# Nanobody substitutions at the TRAF-like domain of a seven-in-absentia protein

The target is the TRAF-like domain of a seven-in-absentia protein from seed plants. The binder is a 115-residue nanobody, numbered sequentially along its chain rather than by an antibody scheme.

Target sequence: MCKAIDWHCLPFSISQHDQVFNCFGRQFCLHFETFLLGTSPVYMAFLRFMGTEDEAREYSYSLEVGGNGRKLTWQGVPRSIQDSHQKVRDSQDGLIIHRNLALFFSGGERQELKLKVSGRIWKEQ

Starting binder: EVQLVESGGGLVQAGESLRLSCAASGSLSKYMAMGWYRQPPGKQREGVAAITSDGDANYAESVKGRFAISKANAKNTVYLQMNSLRPEDTAVYYCKVWTLYGEYWGQGTQVTVSS

Predicted complex (target, then binder):
Amino acid sequence: MCKAIDWHCLPFSISQHDQVFNCFGRQFCLHFETFLLGTSPVYMAFLRFMGTEDEAREYSYSLEVGGNGRKLTWQGVPRSIQDSHQKVRDSQDGLIIHRNLALFFSGGERQELKLKVSGRIWKEQ
Amino acid sequence: EVQLVESGGGLVQAGESLRLSCAASGSLSKYMAMGWYRQPPGKQREGVAAITSDGDANYAESVKGRFAISKANAKNTVYLQMNSLRPEDTAVYYCKVWTLYGEYWGQGTQVTVSS
């Protein structure tokens, strides 16, 4: 039987803030970062599991961000903490949010970046 | 509103080094990324190097290993260290920032590398 855990993150600033979640007796680290996709910066949210790659494959997660009648959803397998942030970013294995969409979710021009990222973690059967 | 002021350009000989500076009017922590472009004589402006607020950096292939981008958040300044300069590095160098609301450019600083 799959077990899902709902959580919500506080609005993020542009600077990096890591949050650690305890699920299934294990720890998961949520990252929100800016990286260069080609020549353009994007925001990226992704989950790393505090364990091995083989253990991480037992889980799935989704992340959701939205506002003003739109939302963007990502679903995947958490990366292992053994993978560097750069390796995850280079593989684009996470929720990628382009600038114009981040601005739209934040309420338009001249607003501070105000993104509410929510998600779920569950075990695959 | 973002104001950018480049400095550090000049005339140097091939093989020498220069360090460009770009002072920003706002806090660097509020920008998504900062970078350097250049426009060689008679050519289109091209990207040279960029660094994100989180320190992720990339470089044009032609400058990898010779140029290094860095930032000093306390000084609201982005640097471009240019080593082993070649005549083909001759260009007007522009500072650029990416914000959530738009992209902004500096006025440019001339770098001339003589043989």

The starting site covers the target's strand residues Thr34 to Leu36 and Pro41 to Tyr43, helical residues including Arg89, Arg99 and Leu103, and the loop around Gln111. All structures and outcomes here are computed predictions, and no binding has been measured. Each candidate carries several substitutions and is compared with the incumbent, the best design so far.

## CDR2 and CDR3 across the strands and helices

With threonine 52 to tyrosine and leucine 100 to methionine, the binder is expected to bind far less tightly. In CDR2, Thr52 lies against target residues Thr34 to Leu36 and hydrogen-bonds to the Thr34 backbone. In CDR3, Leu100 meets the target's Ala102, Leu103 and Leu113. The candidate cannot be placed reliably, so its own contacts are unknown and the starting design stays.

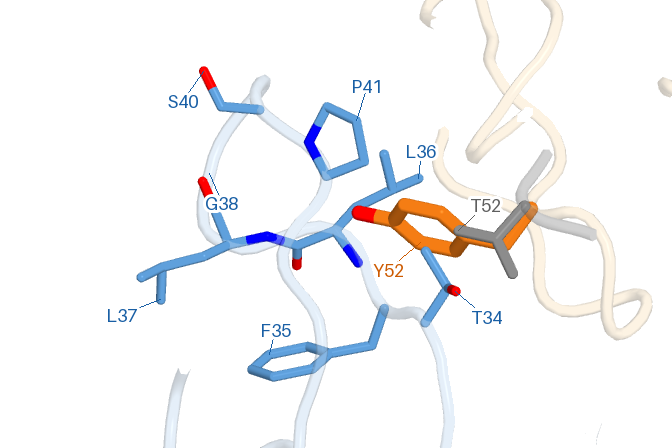
Threonine 52 to tyrosine is overlaid on the earlier pose near target Thr34, Phe35 and Leu36, with the old side chain gray, the new one orange and target residues blue. Each close-up shows one of several predicted models, with close polar atoms joined by dashes; only those that persist from model to model count as bonds in the text.

The variant with aspartate 56 to tyrosine and tryptophan 98 to leucine is predicted to bind much less tightly than the incumbent. Asp56 forms a salt bridge with target Arg89, which neutral tyrosine cannot keep, and leucine offers target Pro41 less surface than Trp98 does. Either loss may explain why no dependable pose emerges.

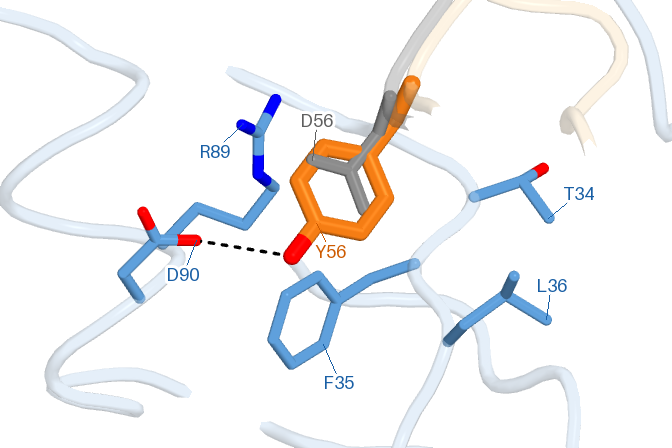
Aspartate 56 to tyrosine is shown with target Leu36, Arg89 and Asp90.

The mutant combining threonine 52 to leucine, asparagine 58 to methionine and tyrosine 101 to methionine should, by prediction, bind far less avidly. The original side chains hydrogen-bond to the target backbone at Thr34, Gly38 and Gln111, respectively. Removing all three polar groups at once may be too costly, though the pose is too uncertain to tell.

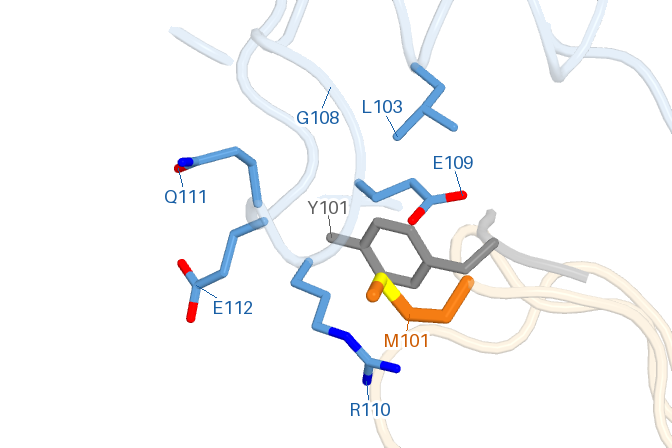
Tyrosine 101 to methionine is overlaid on the earlier pose beside target Leu103 and Gly108 to Glu112.

Changing serine 29 to threonine, alanine 50 to methionine and aspartate 56 to tyrosine severely compromises predicted affinity. Ser29 in CDR1 only grazes target Ile14, while Ala50 sits against target Leu36, where methionine may lack room. The Arg89 salt bridge is again forfeited, and the complex is poorly defined.

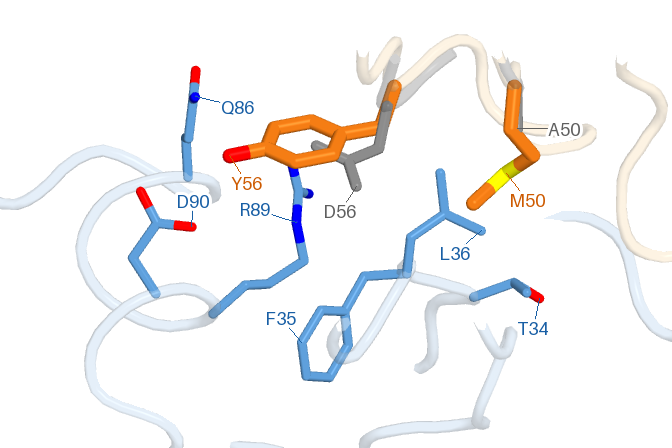
Aspartate 56 to tyrosine and alanine 50 to methionine are overlaid on the earlier pose near target Leu36 and Arg89.

With isoleucine 51 to phenylalanine and leucine 100 to methionine, binding is expected to be far weaker. Ile51 makes only marginal contact with target Leu36, and methionine preserves the nonpolar character of Leu100. The model finds no reliable placement, and the old contacts do not explain why.

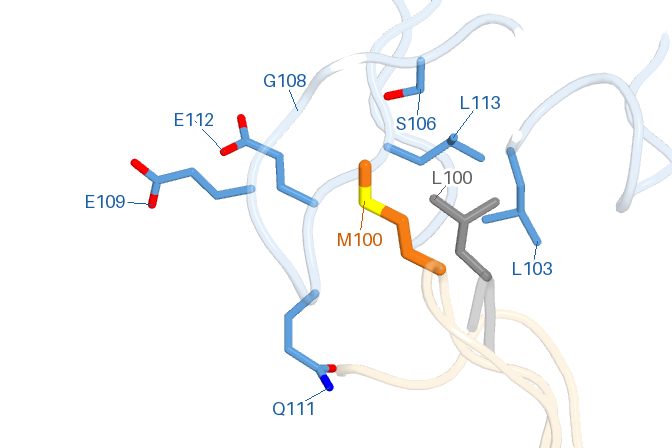
Leucine 100 to methionine is shown with target Leu103, Gln111 and Leu113.

The variant with aspartate 54 to arginine, threonine 99 to leucine and leucine 100 to methionine is predicted to bind more tightly and becomes the incumbent. Arg54 keeps a hydrogen bond to the target's Thr34 backbone, despite nearing the like charge of Arg89. The backbones of Leu99 and Met100 now hydrogen-bond to target Arg99, and Met100 retains contact with Leu113.

The binder's Glu103 also reaches target Arg99, and Ala50 gains target Thr39, while Thr52 and Tyr101 lose their earlier hydrogen bonds. A better-seated CDR3 may account for the gain, but no substitution is isolated. Met100 also appears in two rejected candidates, so its partners evidently matter.

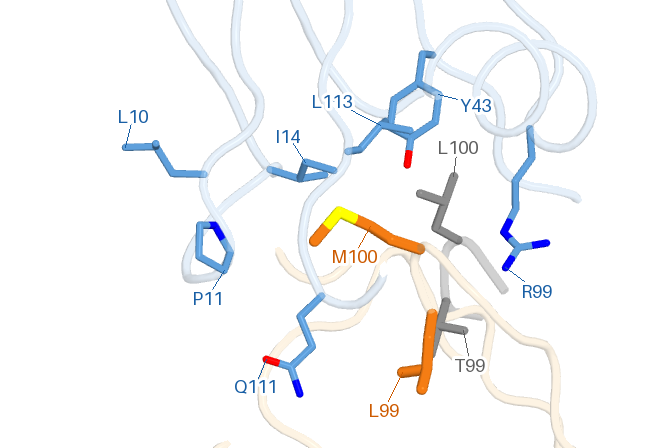
Leucine 100 to methionine and threonine 99 to leucine are shown with target Tyr43, Arg99 and Leu113.

## The surface around target Leu36

The mutant carrying lysine 30 to histidine, isoleucine 51 to phenylalanine and asparagine 58 to isoleucine is modelled as binding far less avidly. Lys30 contacts target Ser13, and Ile51 skims Leu36. Isoleucine cannot reproduce the hydrogen bond from Asn58 to the target's Gly38 backbone. No trustworthy pose results, as with the previous Phe51 candidate.

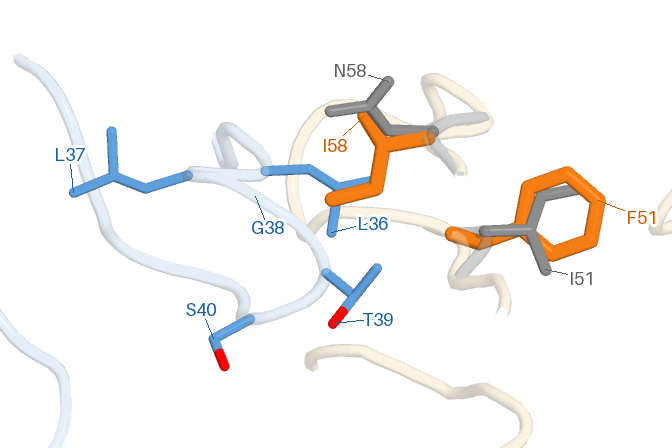
Asparagine 58 to isoleucine and isoleucine 51 to phenylalanine are overlaid on the earlier pose near target Leu36 to Ser40.

Substituting isoleucine 51 to lysine, tyrosine 59 to phenylalanine and leucine 99 to valine compromises predicted affinity. Positions 51 and 59 stay at the fringe of target Leu36 and Thr39, and Val99 keeps the backbone hydrogen bond to target Arg99. The visible loss is indirect: Arg54 no longer bonds to the target's Thr34 backbone, which may contribute to the decline.

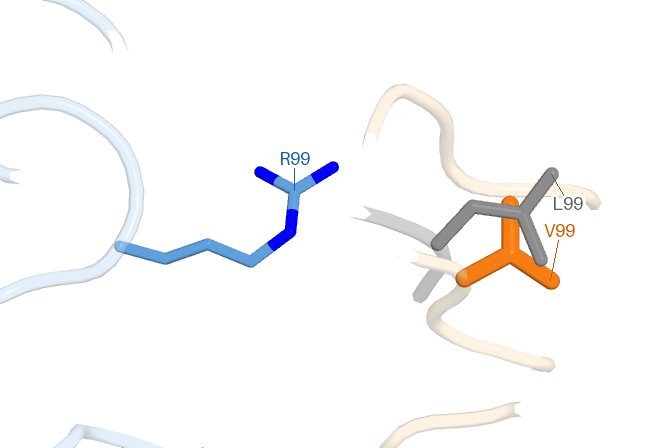
Leucine 99 to valine is shown beside target Arg99.

With alanine 33 to aspartate and aspartate 56 to glutamate, the binder is expected to bind much less tightly. Ala33 rests on target Pro41, a nonpolar neighbour poorly suited to a carboxylate. Glutamate keeps the charge of Asp56, but its extra length could misalign the bridge to target Arg89. Both explanations are inferences, as the pose is unresolved.

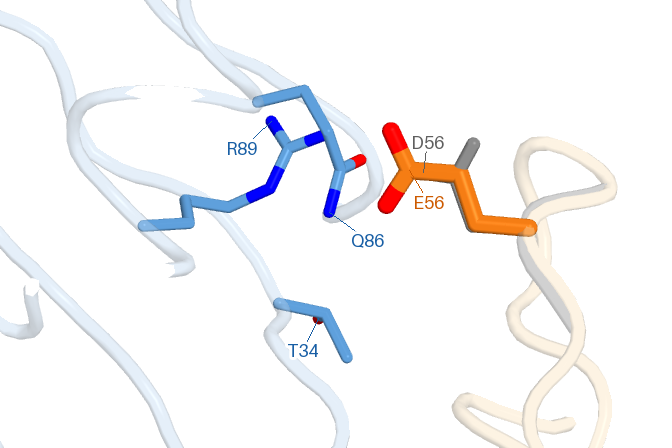
Aspartate 56 to glutamate is overlaid on the earlier pose near target Thr34, Gln86 and Arg89.

The variant with threonine 52 to tyrosine and tyrosine 101 to glycine is predicted to bind more tightly and becomes the incumbent. Position 52 exchanges contact with target Thr34 for Phe35 and keeps Leu36, nonpolar partners that suit an aromatic ring. Gly101 makes no steady contact, giving up the hold of Tyr101 on target Leu103, Gly108, Gln111 and Glu112.

The pose shifts. Binder Ser29 settles against target Ile14, and the backbones of Ser29 and Tyr31 hydrogen-bond to target Ser15. Ala33 leaves target Pro41, and Ala50 leaves Leu36 and Thr39. Since Tyr52 fared badly in the first candidate, its value probably depends on context, and removing the ring at 101 may permit the shift.

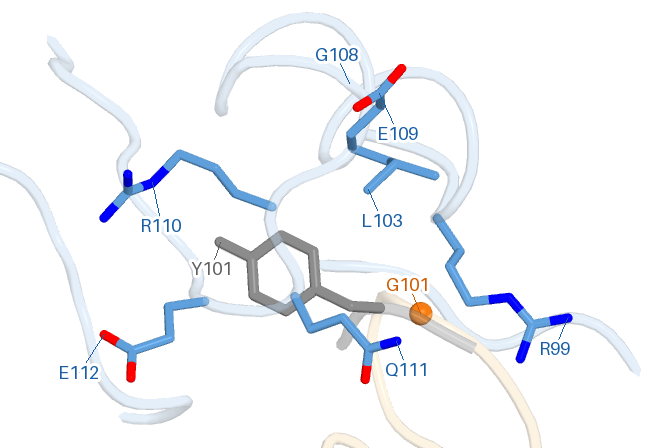
Tyrosine 101 to glycine is shown with target Leu103 and Gly108 to Glu112.

## CDR1 and CDR2 beside target Ser15 and Thr34

The mutant with serine 53 to threonine, arginine 54 to leucine and tryptophan 98 to phenylalanine should bind far less avidly, according to the model. In the shifted incumbent, Ser53 hydrogen-bonds to target Ser15 and Thr34, Arg54 forms salt bridges with Asp18 and Glu33, and Trp98 covers Leu36 and Pro41. Leucine cannot pair with those acids, a plausible reason that no clear pose forms.

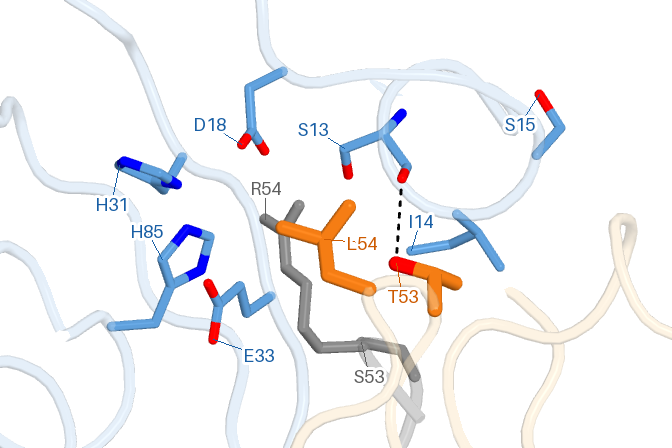
Arginine 54 to leucine and serine 53 to threonine are shown with target Ser15, Asp18, Glu33 and His85.

Changing serine 53 to lysine and arginine 54 to proline greatly reduces predicted affinity and leaves the placement uncertain. Lysine is probably too long for the space Ser53 occupies between target Ser15 and Thr34. Proline removes the charge facing target Asp18 and Glu33 and constrains the loop.

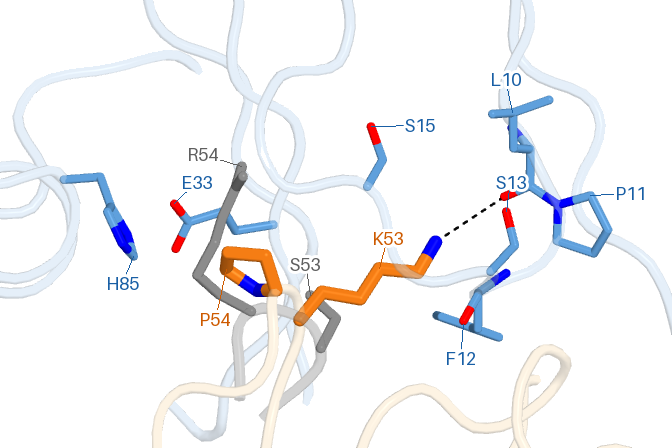
Serine 53 to lysine and arginine 54 to proline are shown with target Ser15, Glu33 and His85.

With serine 29 to valine and methionine 32 to glutamate, binding is expected to be far weaker. Met32 nestles among target Thr34, Pro41, Val42, Tyr43 and Arg99, where burying a charge is probably costly despite the arginine. Branched valine might also disturb the backbone pairing of Ser29 with target Ser15. No credible pose is available to check either idea.

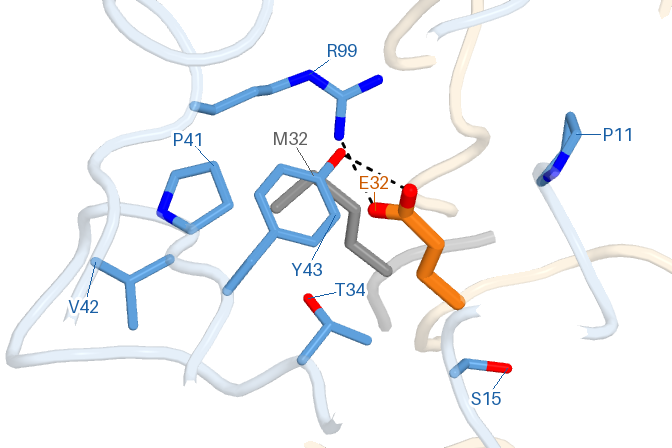
Methionine 32 to glutamate is shown with target Thr34, Pro41 to Tyr43 and Arg99.

The variant with serine 53 to asparagine and tryptophan 98 to aspartate is predicted to bind much less tightly. Asn53 still hydrogen-bonds to target Thr34 but trades Ser15 for Glu33. Asp98 keeps target Pro41 and gains a salt bridge with Arg99, yet loses Leu36. The binder's Ser29 and Tyr31 also release target Ile14 and Ser15, suggesting that the new salt bridge cannot repay the lost packing and hydrogen bonds.

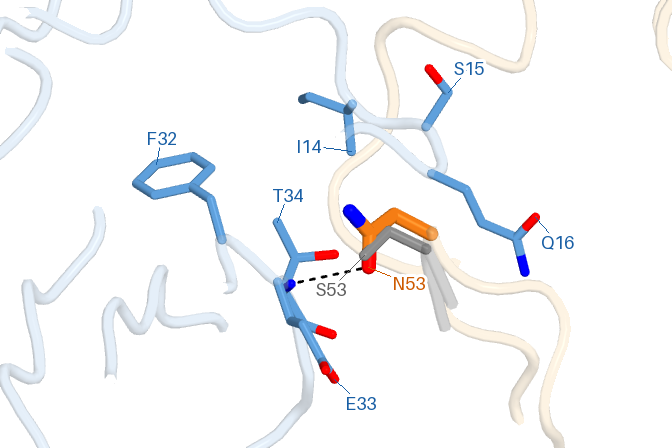
Serine 53 to asparagine is shown with target Ser15, Glu33 and Thr34.

## The charged contacts and nonpolar patches

The mutant combining arginine 54 to asparagine, leucine 99 to phenylalanine and glutamate 103 to glutamine is modelled as binding far less avidly. Neutral amides replace the charges that pair Arg54 with target Asp18 and Glu33, and Glu103 with target Arg99. Leu99 bonds through its backbone, so the ring's effect is unclear. The binder has no well-defined position.

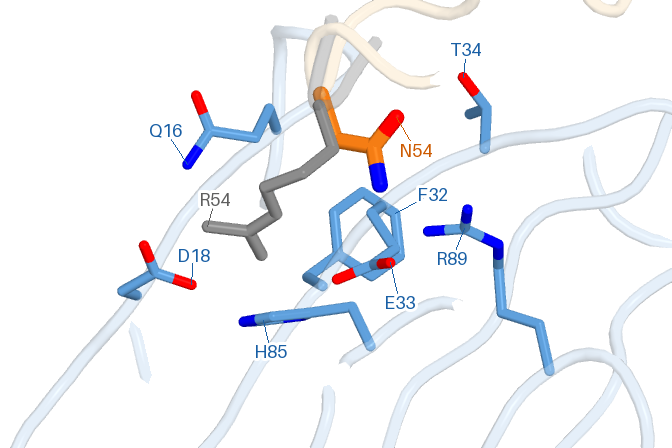
Arginine 54 to asparagine is overlaid on the earlier pose near target Asp18, Glu33 and His85.

Substituting arginine 54 to leucine and glutamate 103 to methionine sharply compromises predicted affinity, again without a reliable pose. The same salt bridges are removed, this time with Leu99 intact. Neither polar nor nonpolar replacements serve here, which suggests that at least one of the two charges matters.

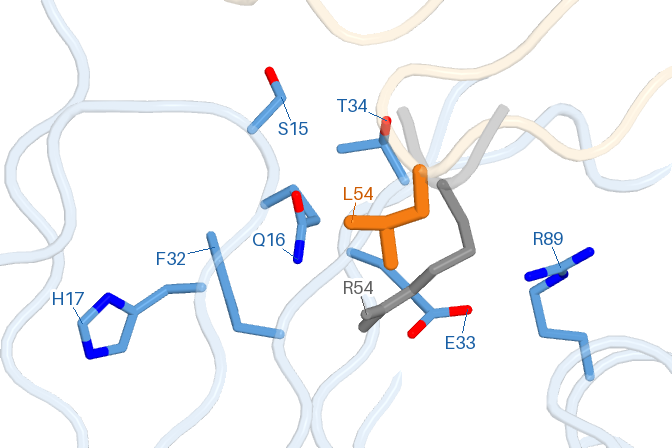
Arginine 54 to leucine is overlaid on the earlier pose near target Gln16, Glu33 and Arg89.

With methionine 100 to tryptophan and glutamate 103 to tryptophan, the binder is expected to bind far less tightly. Flexible Met100 fits among target Ala102, Leu103, Ser106 and Gln111 to Leu113, where a rigid indole may be too large. Trp103 cannot keep the salt bridge to target Arg99. The candidate's own contacts remain undetermined.

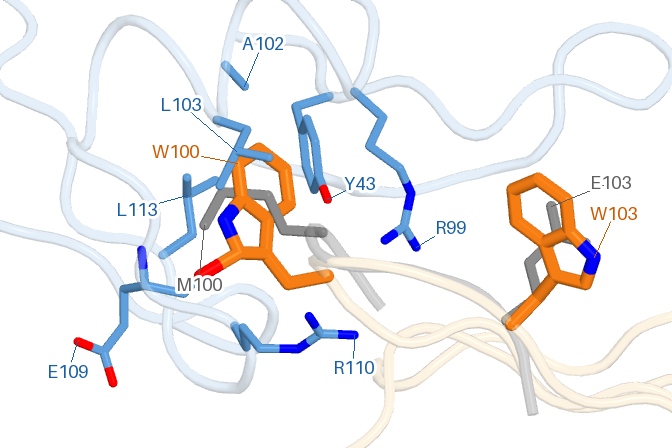
Methionine 100 to tryptophan and glutamate 103 to tryptophan are shown with target Arg99, Leu103 and Leu113.

The variant with methionine 32 to phenylalanine and tyrosine 52 to threonine is predicted to bind much less tightly. Phenylalanine may fit poorly where Met32 lies against target Pro41 to Tyr43, and threonine withdraws the ring from Phe35 and Leu36. Thr52 was compatible with earlier incumbents, but the ambiguous pose leaves the cause open.

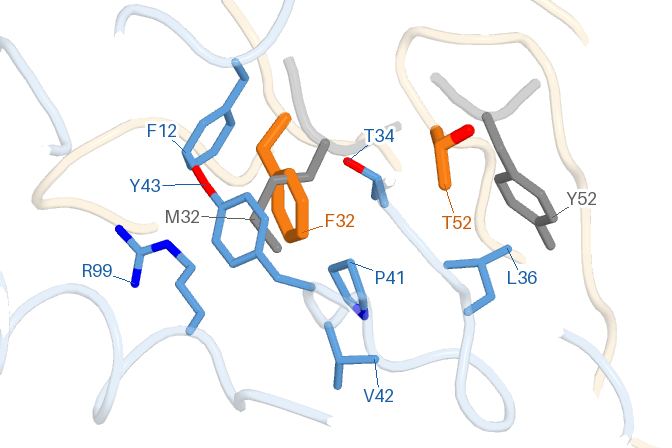
Methionine 32 to phenylalanine and tyrosine 52 to threonine are shown with target Thr34, Leu36 and Pro41 to Tyr43.

## What the predictions favor at this site

The best design carries Tyr52, Arg54, Leu99, Met100 and Gly101. Its interface is confidently modelled, and it is predicted to bind far more tightly than the starting binder.

Final binder: EVQLVESGGGLVQAGESLRLSCAASGSLSKYMAMGWYRQPPGKQREGVAAIYSRGDANYAESVKGRFAISKANAKNTVYLQMNSLRPEDTAVYYCKVWLMGGEYWGQGTQVTVSS

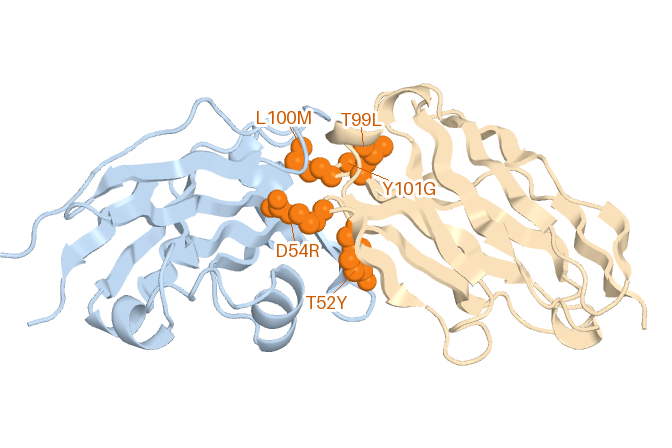
The final complex shows the target in pale blue, the binder in pale orange and the changed side chains as orange spheres.

Because substitutions come in groups, preferences at single positions are inferences. The predictions favor flexible nonpolar side chains at binder positions 32 and 100, with methionine meeting target Pro41 to Tyr43 at the first and Leu103 and Leu113 at the second. They favor aromatic Tyr52 against target Phe35 and Leu36, paired with glycine at 101, and Trp98 over target Leu36 and Pro41.

On the polar side, they favor small Ser53 between target Ser15 and Thr34, and backbone hydrogen bonds from Ser29 and Tyr31 to target Ser15 and from Leu99 to target Arg99. Charges are complementary: Arg54 faces target Asp18 and Glu33, Asp56 faces Arg89, and Glu103 faces Arg99.

The changes to avoid are neutralizing those charges, placing acids at the nonpolar positions 32, 33 or 98, enlarging Ser53, and putting bulky rings at 32 or 100.